Substitutions in a nanobody against a Saprospiraceae sporulation protein

The target is a sporulation protein from a Saprospiraceae bacterium, or possibly one domain of it. The site is a patch of beta strands and an adjoining loop, where hydrophobic and acidic side chains lie close together.

Target sequence: MFKKIKNILGIEGVKVKLDLPEEVQTKDGIIKGKLVFSSQTEQRVTEMSIKLIEKYRRGRNDSKLINEYLLGSIIVDMDLTIPENGEKTVEFELPFNKMLSEMDQLESKNFLAKALVKMAKKLKNVQSEYKVEASVVVQGTRLHPMDSQAIDLKQ

Starting nanobody (VHH): QVQLVESGGGLVQAGGSLRLSCAASGRTSSIYAMGWFRQAPGKEREFVAAINSLVPVTYYADSVKGRFTISRDNAKNTVYLQMNSLKPEDTAVYYCAALLGSSRNARDPSLYDYWGQGTQVTVSS

Modelled complex:
């Protein structure tokens, strides 16, 4: 009774934590990471979703424009029991495709294009940031535990 | 395009074992999951087992759990179904299937994009 009530209200539940490499080579096309689950009570995880998101920022001062682009996504059904006061770790591979801005594509072609892209980014105040988001579905809860972690995509 | 080729079917006595193989070729990098389904005469195709290609998660029908083990060899793009403690009710044509993209439901045959030709498994009493 109390466990179900806590889960419905989101007071007690599964906590998730991403464990990712600090940087990933764009040419690899895949992020290998881990998702760590923990809980004070026994819980059952039925789905895991992992996404790589690019935040593309442009503009200056208070007029910044922010776009989000999905570079890769996996959604996995599962039947994972997290023991009371226990921990489980699930490894994953997240494929991605970095084809989001014309500026980034030009930069990768040659040295001169890299210099021109850098100058254009400064003039437009264009920046790209990357993060991995994880979200899970827990049996009997209304909230989806989640975590996110920044990651560097090189090249 | 993905091509799937099953092997390892045959006739076996009840209580015996068989190992099915499914070799995938073509554009295999887009495979999200591979599964085994079976169909007995006059019955609908049913889920047996599946394995995710990106996360080490396996799925089993209740009727085979504890007796069947699905595994994969990524280097060979091959998925195996080890079938132990076989029963006459396991008699069926076994199909390998591949699920592309990031679909959630590895148990639903209607979501699978590519299918093998099937291999017969017959369990005699």
């Amino acid at each position: 009774m109390f466990k179900k009530i806590k889960n419905i209200l989101g007071i007690e539940g599964v906590k998730v934590k991403l464990d990712l490499p600090e940087e990933v080579q764009t040419k690899d096309g895949i992020i290998k990471g881990k998702l760590v689950f923990s809980s004070q009570t026994e819980q059952r995880v039925t789905e895991m979703s992992i996404k790589l998101i690019e935040k593309y920022r442009r503009g200056r001062n208070d007029s910044k424009l922010i776009n989000e682009y999905l570079l890769g996504s996996i959604i996995v059904d599962m039947d994972l029991t997290i023991p009371e006061n226990g921990e489980k770790t699930v490894e994953f591979e997240l494929p991605f495709n970095k084809m989001l801005s014309e500026m980034d594509q030009l930069e990768s072609k040659n040295f001169l294009a890299k210099a021109l892209v850098k100058m254009a980014k400064k003039l437009k105040n264009v920046q790209s940031e990357y993060k991995v988001e994880a979200s899970v579905v827990v049996q009997g809860t209304r909230l989806h535990p989640m975590d996110s972690q920044a990651i560097d995509l090189k090249q | 395009q993905v091509q799937l080729v099953e092997s390892g079917g045959g006739l076996v006595q009840a209580g015996g074992s068989l190992r099915l193989s499914c070799a995938a070729s073509g554009r295999t990098s887009s495979i999200y999951a591979m599964g085994w389904f079976r169909q007995a005469p006059g019955k609908e195709r049913e889920f047996v087992a599946a394995i995710n290609s990106l996360v080490p998660v396996t799925y089993y029908a209740d009727s085979v759990k504890g007796r069947f083990t699905i595994s994969r060899d990524n280097a060979k793009n091959t998925v195996y179904l080890q079938m132990n403690s076989l029963k006459p009710e396991d008699t069926a044509v076994y199909y390998c299937a591949a699920l592309l993209g990031s679909s959630r439901n590895a148990r639903d045959p209607s979501l699978y994009d590519y299918w093998g030709q099937g291999t017969q498994v017959t369990v005699s009493s």

All structures, and all judgments of whether binding improves, worsens or holds, are computed rather than measured. Numbering is sequential along each chain and follows no antibody scheme.

The starting binder engages mainly through CDR2. Its L54 lies against target E93 and P95, its V55 against M48, V76 and F92, its V57 against V76 and M78, and its Y59 against D77. Binder Y32 in CDR1 meets target I74 and I75, and R104 in CDR3 pairs with target E47. Each step alters the best design so far, called the incumbent, and all substitutions are in the binder.

1. L54V is predicted to make the binder bind the target worse. Besides its side-chain packing, L54 forms a backbone-to-backbone hydrogen bond with target E93, whereas the valine variant cannot be placed reliably. A shorter side chain that branches next to the backbone may reach E93 and P95 poorly. Leucine stays.

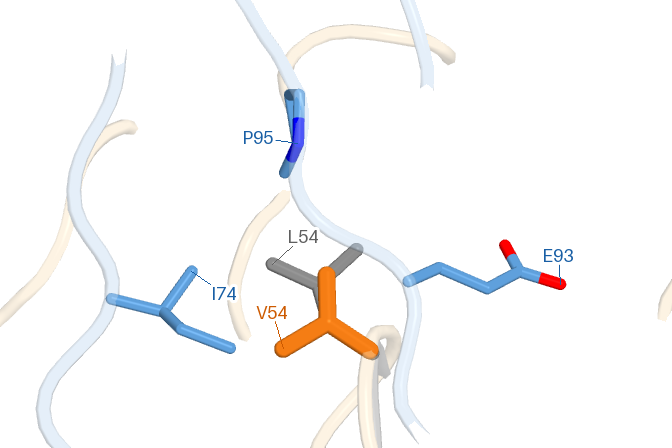
L54V beside target I74, E93 and P95, with the old side chain gray, the new one orange and target residues blue. In every panel, a dashed line is a polar contact in that particular model; the text counts only contacts that most of the models share.

2. Given Y32L, N52G and Y59R, predicted binding drops. In the incumbent, Y32 rests on target I74 and hydrogen-bonds to the I75 backbone, N52 in CDR2 grazes target V76, and Y59 hydrogen-bonds to the backbone of target D77. The variant has no dependable bound structure, and the loss cannot be assigned to any one substitution. None is kept.

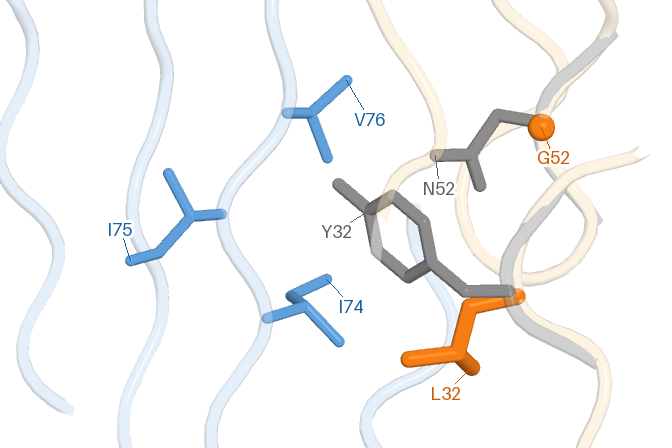
Y32L and N52G, overlaid on the earlier pose, near target I74, I75 and V76.

3. Versus the incumbent, the variant with Y32F and L54I is expected to be the weaker binder. Phenylalanine lacks the hydroxyl that can bond to the target I75 backbone, and isoleucine puts an early branch beside target E93 and P95, as valine does. Either could contribute, but the variant's placement is too uncertain to tell. The starting design stands.

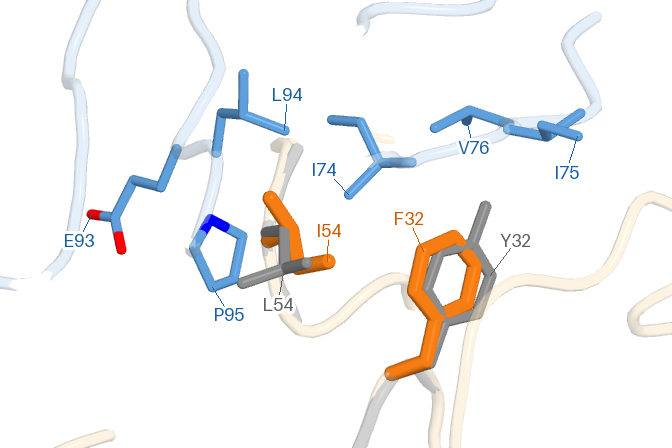
L54I and Y32F, overlaid on the earlier pose, near target I74, I75, E93 and P95.

4. Of the incumbent and the L54F variant, the better predicted binder is the variant. F54 preserves the backbone bond to target E93 and the packing against E93 and P95, and it also reaches target I74, which binder Y32 gives up. The broad ring plausibly spans the nonpolar surface between I74 and P95 better than leucine. L54F is carried forward.

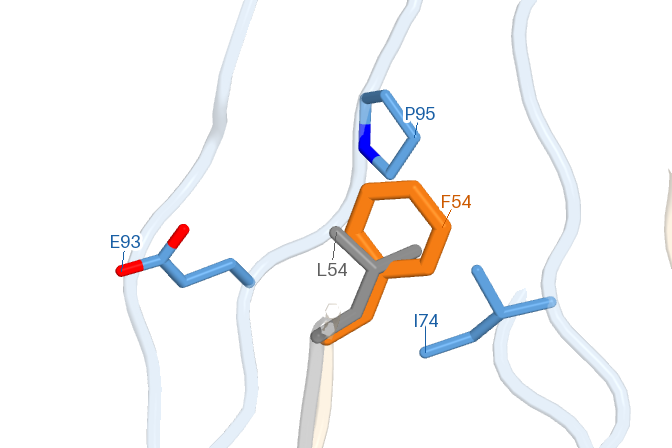
L54F beside target I74, E93 and P95.

5. After N52I, the computed affinity is far lower. N52 now rests against target V76, so a hydrophobic replacement might seem suitable, yet no convincing complex emerges. That contact does not explain the size of the loss. Asparagine stays.

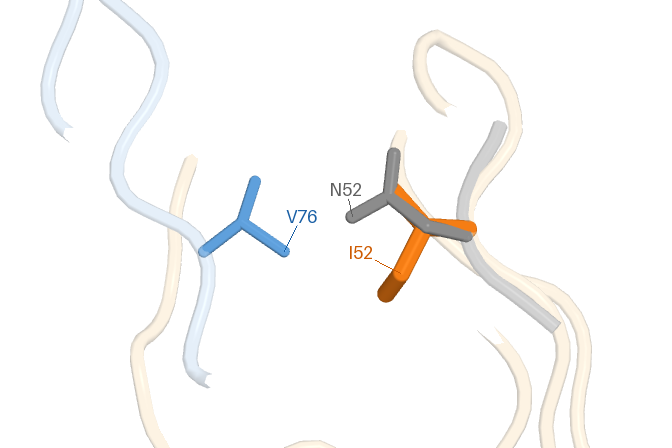
N52I beside target V76.

6. N52E is predicted to make binding much worse. It puts a longer, negatively charged side chain by target V76, and the variant finds no settled position. Repulsion from nearby target D77 is conceivable, though any such cost may depend on the surrounding binder sequence. The incumbent is unchanged.

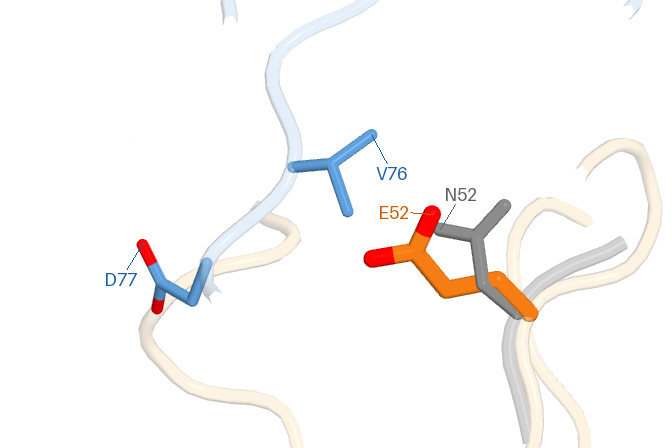
N52E, overlaid on the earlier pose, near target V76 and D77.

7. Given F54I, modelled binding drops sharply. The ring that covers target I74, E93 and P95 is gone, and the binding mode becomes uncertain. Together with L54V, this suggests that compact, beta-branched side chains fit this patch poorly. F54 stays.

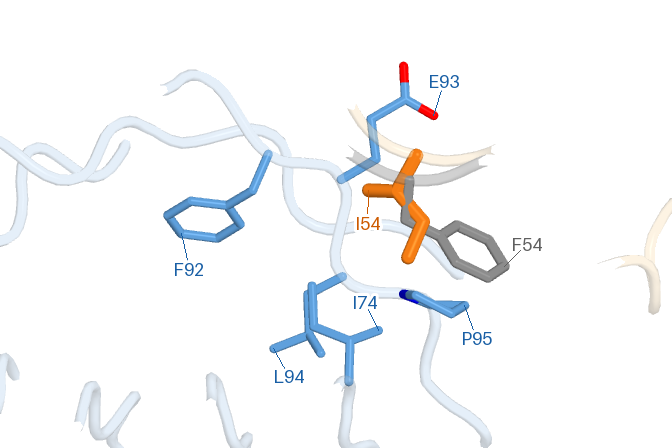
F54I, overlaid on the earlier pose, near target I74, E93 and P95.

8. The variant with N52L, P56H and R104K is predicted to be a weaker binder than the incumbent. L52 still lies against target V76, and H56 gains a backbone-to-backbone hydrogen bond with target E91, which proline only brushes. However, K104 loses arginine's salt bridge to target E47 and its packing on I75, and merely skims D77. Binder V57 and Y59 also lose their packing on target V76 and D77, respectively. These losses probably outweigh the new bond, and the set is discarded.

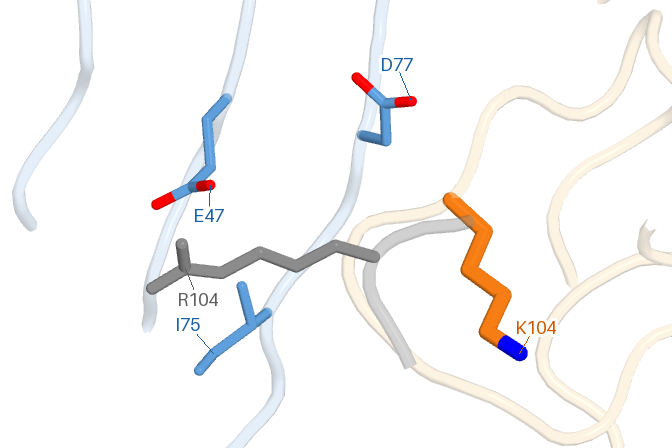
R104K near target E47, I75 and D77.

9. Between the incumbent and the variant with N52V, F54Y and P56K, the prediction favors the incumbent by a wide margin. The substitutions bring a branched side chain to target V76, a hydroxyl to the ring on target I74 and P95, and a positive charge near target E91. Without a trustworthy model of the complex, their effects cannot be separated. None is retained.

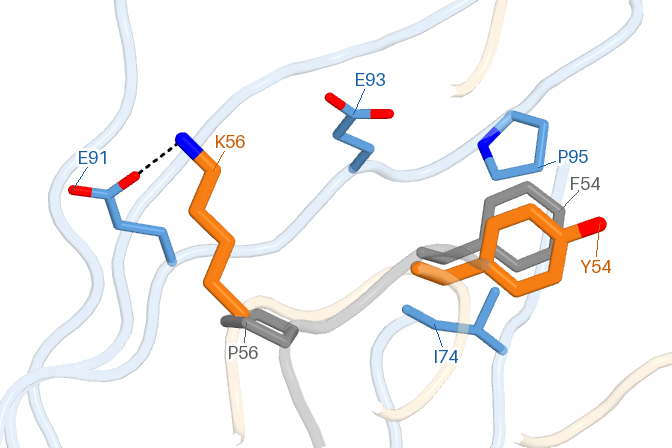
F54Y and P56K near target I74, E91, E93 and P95.

10. After F54D and Y59M, the expected affinity is far lower. Aspartate replaces the ring with a small acid beside target E93, itself acidic, while methionine cannot reproduce tyrosine's hydrogen bond to the target D77 backbone. Both are plausible costs, although the variant has no reliable pose to confirm them. The incumbent holds.

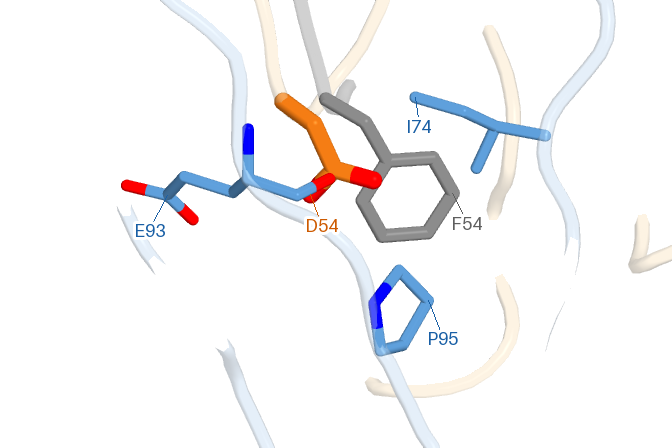
F54D, overlaid on the earlier pose, near target I74, E93 and P95.

11. R104N makes the binder much worse in predicted binding. R104 forms a salt bridge with target E47 and lies along I75, and with asparagine no clear binding mode remains. This isolated substitution suggests that arginine's charge, reach or both matter here. R104 stays.

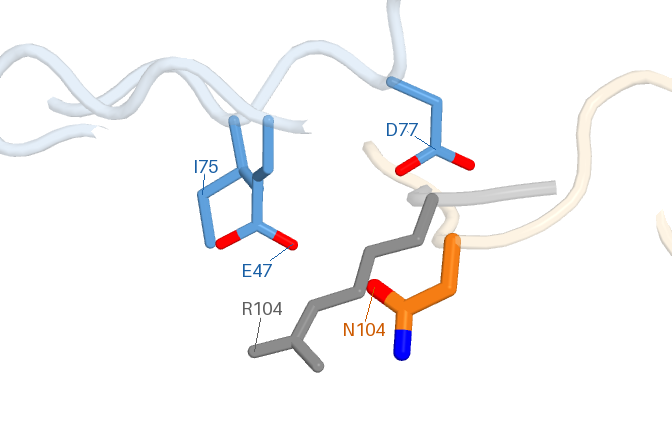
R104N, overlaid on the earlier pose, near target E47, I75 and D77.

12. Given P56R and Y59R, computed binding stays about level. R56 packs against target E91, bonds to it backbone to backbone and forms a salt bridge with E93. R59 trades tyrosine's hydrogen bond and packing at target D77 for a salt bridge, and leans on target M78 and D79. Binder K65 also pairs with D79. Meanwhile, binder V55 leaves target F92, and binder V57 leaves target V76. The lost packing and the cost of removing water from charges may cancel the gains. The incumbent is kept.

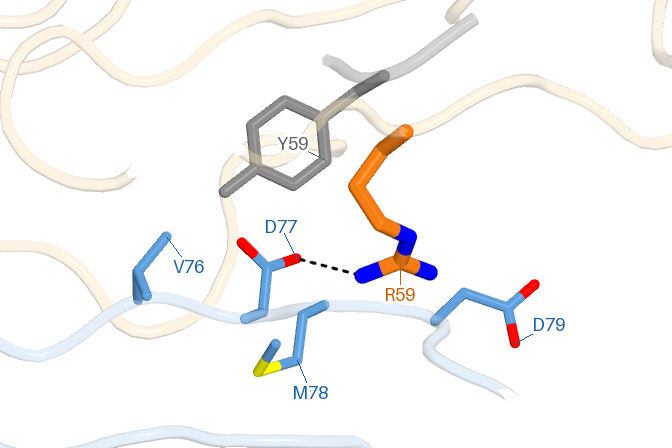
Y59R near target V76, D77, M78 and D79.

13. Versus the incumbent, the variant with N52F, V55L and N105S is expected to be much the weaker binder. V55 sits among target M48, V76 and F92, with binder N52 also on V76, so enlarging both could crowd this patch. N105 in CDR3 has only a glancing contact with target D77. The variant cannot be positioned with confidence, so crowding remains a guess. All three are dropped.

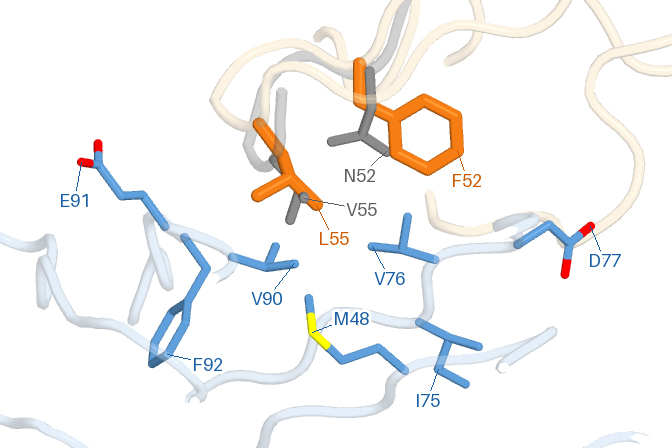
V55L and N52F, overlaid on the earlier pose, near target M48, V76 and F92.

14. Of the incumbent and the variant with Y59G, R104E and N105S, the better predicted binder is the incumbent, by far. Glycine removes the side chain that holds target D77, serine alters a marginal contact there, and glutamate puts a like charge opposite target E47. No credible complex results. The charge reversal is a reasonable suspect after step 11, but it is not isolated. Nothing is carried forward.

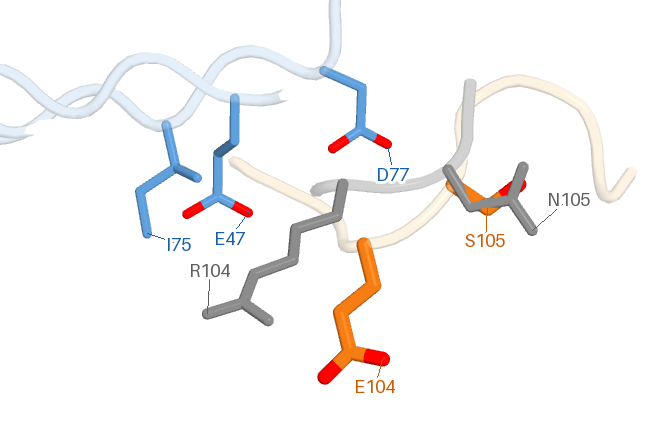
R104E and N105S, overlaid on the earlier pose, near target E47, I75 and D77.

15. After Y59S and N105F, the modelled affinity is much lower. Both positions adjoin target D77. Serine is probably too short to replace tyrosine's packing and hydrogen bond, and phenylalanine adds nonpolar bulk near an acid. The variant's contacts are unresolved, and the incumbent remains.

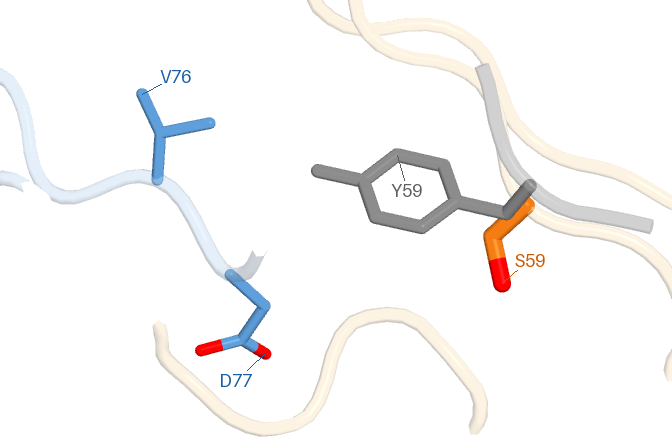
Y59S near target V76 and D77.

16. S30T and S102P are predicted to make the binder bind the target better. Position 30 in CDR1 has no consistent target contact before or after. S102 in CDR3 has none either, while P102 lightly brushes target S73, I74 and I75. Binder Y32 exchanges its hydrogen bond to the target I75 backbone for packing on I74 and P95. Proline may stiffen CDR3 in a useful shape, but neither substitution is tested alone. Both are carried forward.

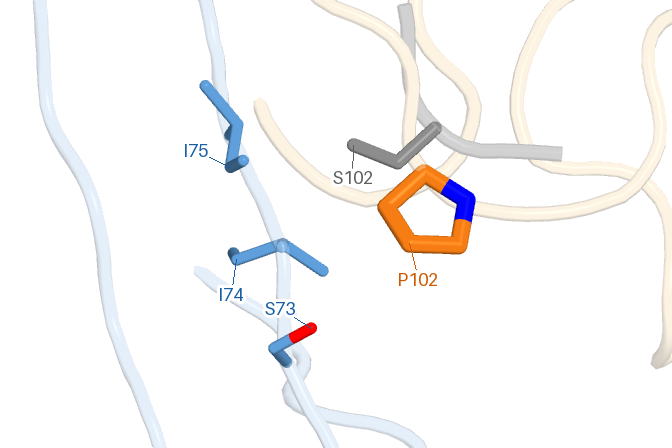
S102P beside target S73, I74 and I75.

17. Given N52E, L99R and L111T, predicted binding rises. E52 settles against target V76, which N52 only grazes in this incumbent. CDR3 positions 99 and 111 make no persistent target contact in either design, and binder V55 and V57 lose their packing on target F92 and V76, respectively. The contacts do not readily explain the gain. Since N52E alone fares much worse in step 6, the difference presumably lies in its companions here or in the substitutions from step 16. All three are kept.

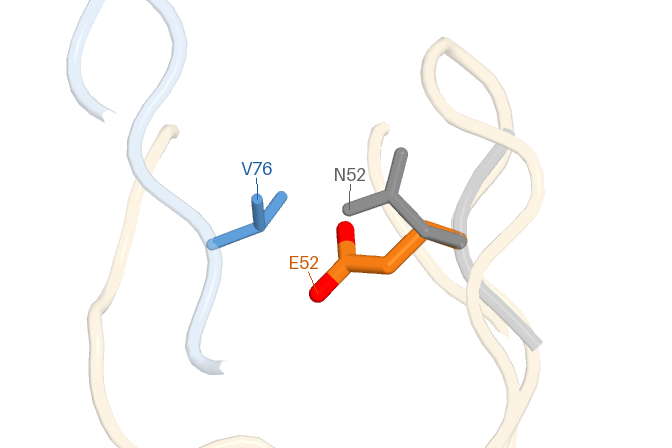
N52E beside target V76.

The best design overall comes from step 17 and carries S30T, N52E, L54F, L99R, S102P and L111T. It is predicted to bind far better than the starting nanobody, and its interface is modelled with confidence.

Final sequence: QVQLVESGGGLVQAGGSLRLSCAASGRTSTIYAMGWFRQAPGKEREFVAAIESFVPVTYYADSVKGRFTISRDNAKNTVYLQMNSLKPEDTAVYYCAARLGPSRNARDPSTYDYWGQGTQVTVSS

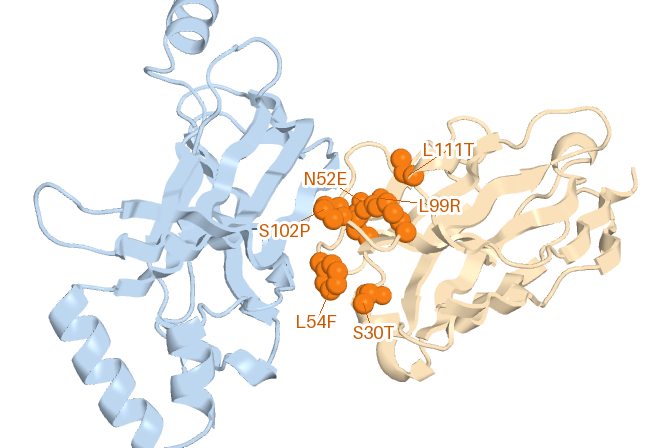
The whole final complex, with the target pale blue, the binder pale orange and the side chains that differ from the start as orange spheres.

Against this target, the predictions favor hydrophobic packing supported by well-placed polar contacts. The clearest preferences are for phenylalanine at binder position 54, which in the final model covers target I30, I74, E93 and P95 and bonds to the E93 backbone, and for arginine at 104, which pairs with target E47 and lies on I75. The interface also rests on binder Y32 against target I74 and P95, a compact V55 against target M48 and V76, and Y59 against target D77, although these positions are varied only in combinations. T30 with P102, and E52 with R99 and T111, are favored as sets.

The predictions argue against beta-branched residues at 54 and a short neutral residue at 104, and less directly against acids at either position or small side chains at 59. Position 52 is sensitive to context, so its glutamate should not be assumed to transfer alone. Extra salt bridges to the target's acids bring no clear predicted gain when hydrophobic packing is lost alongside them.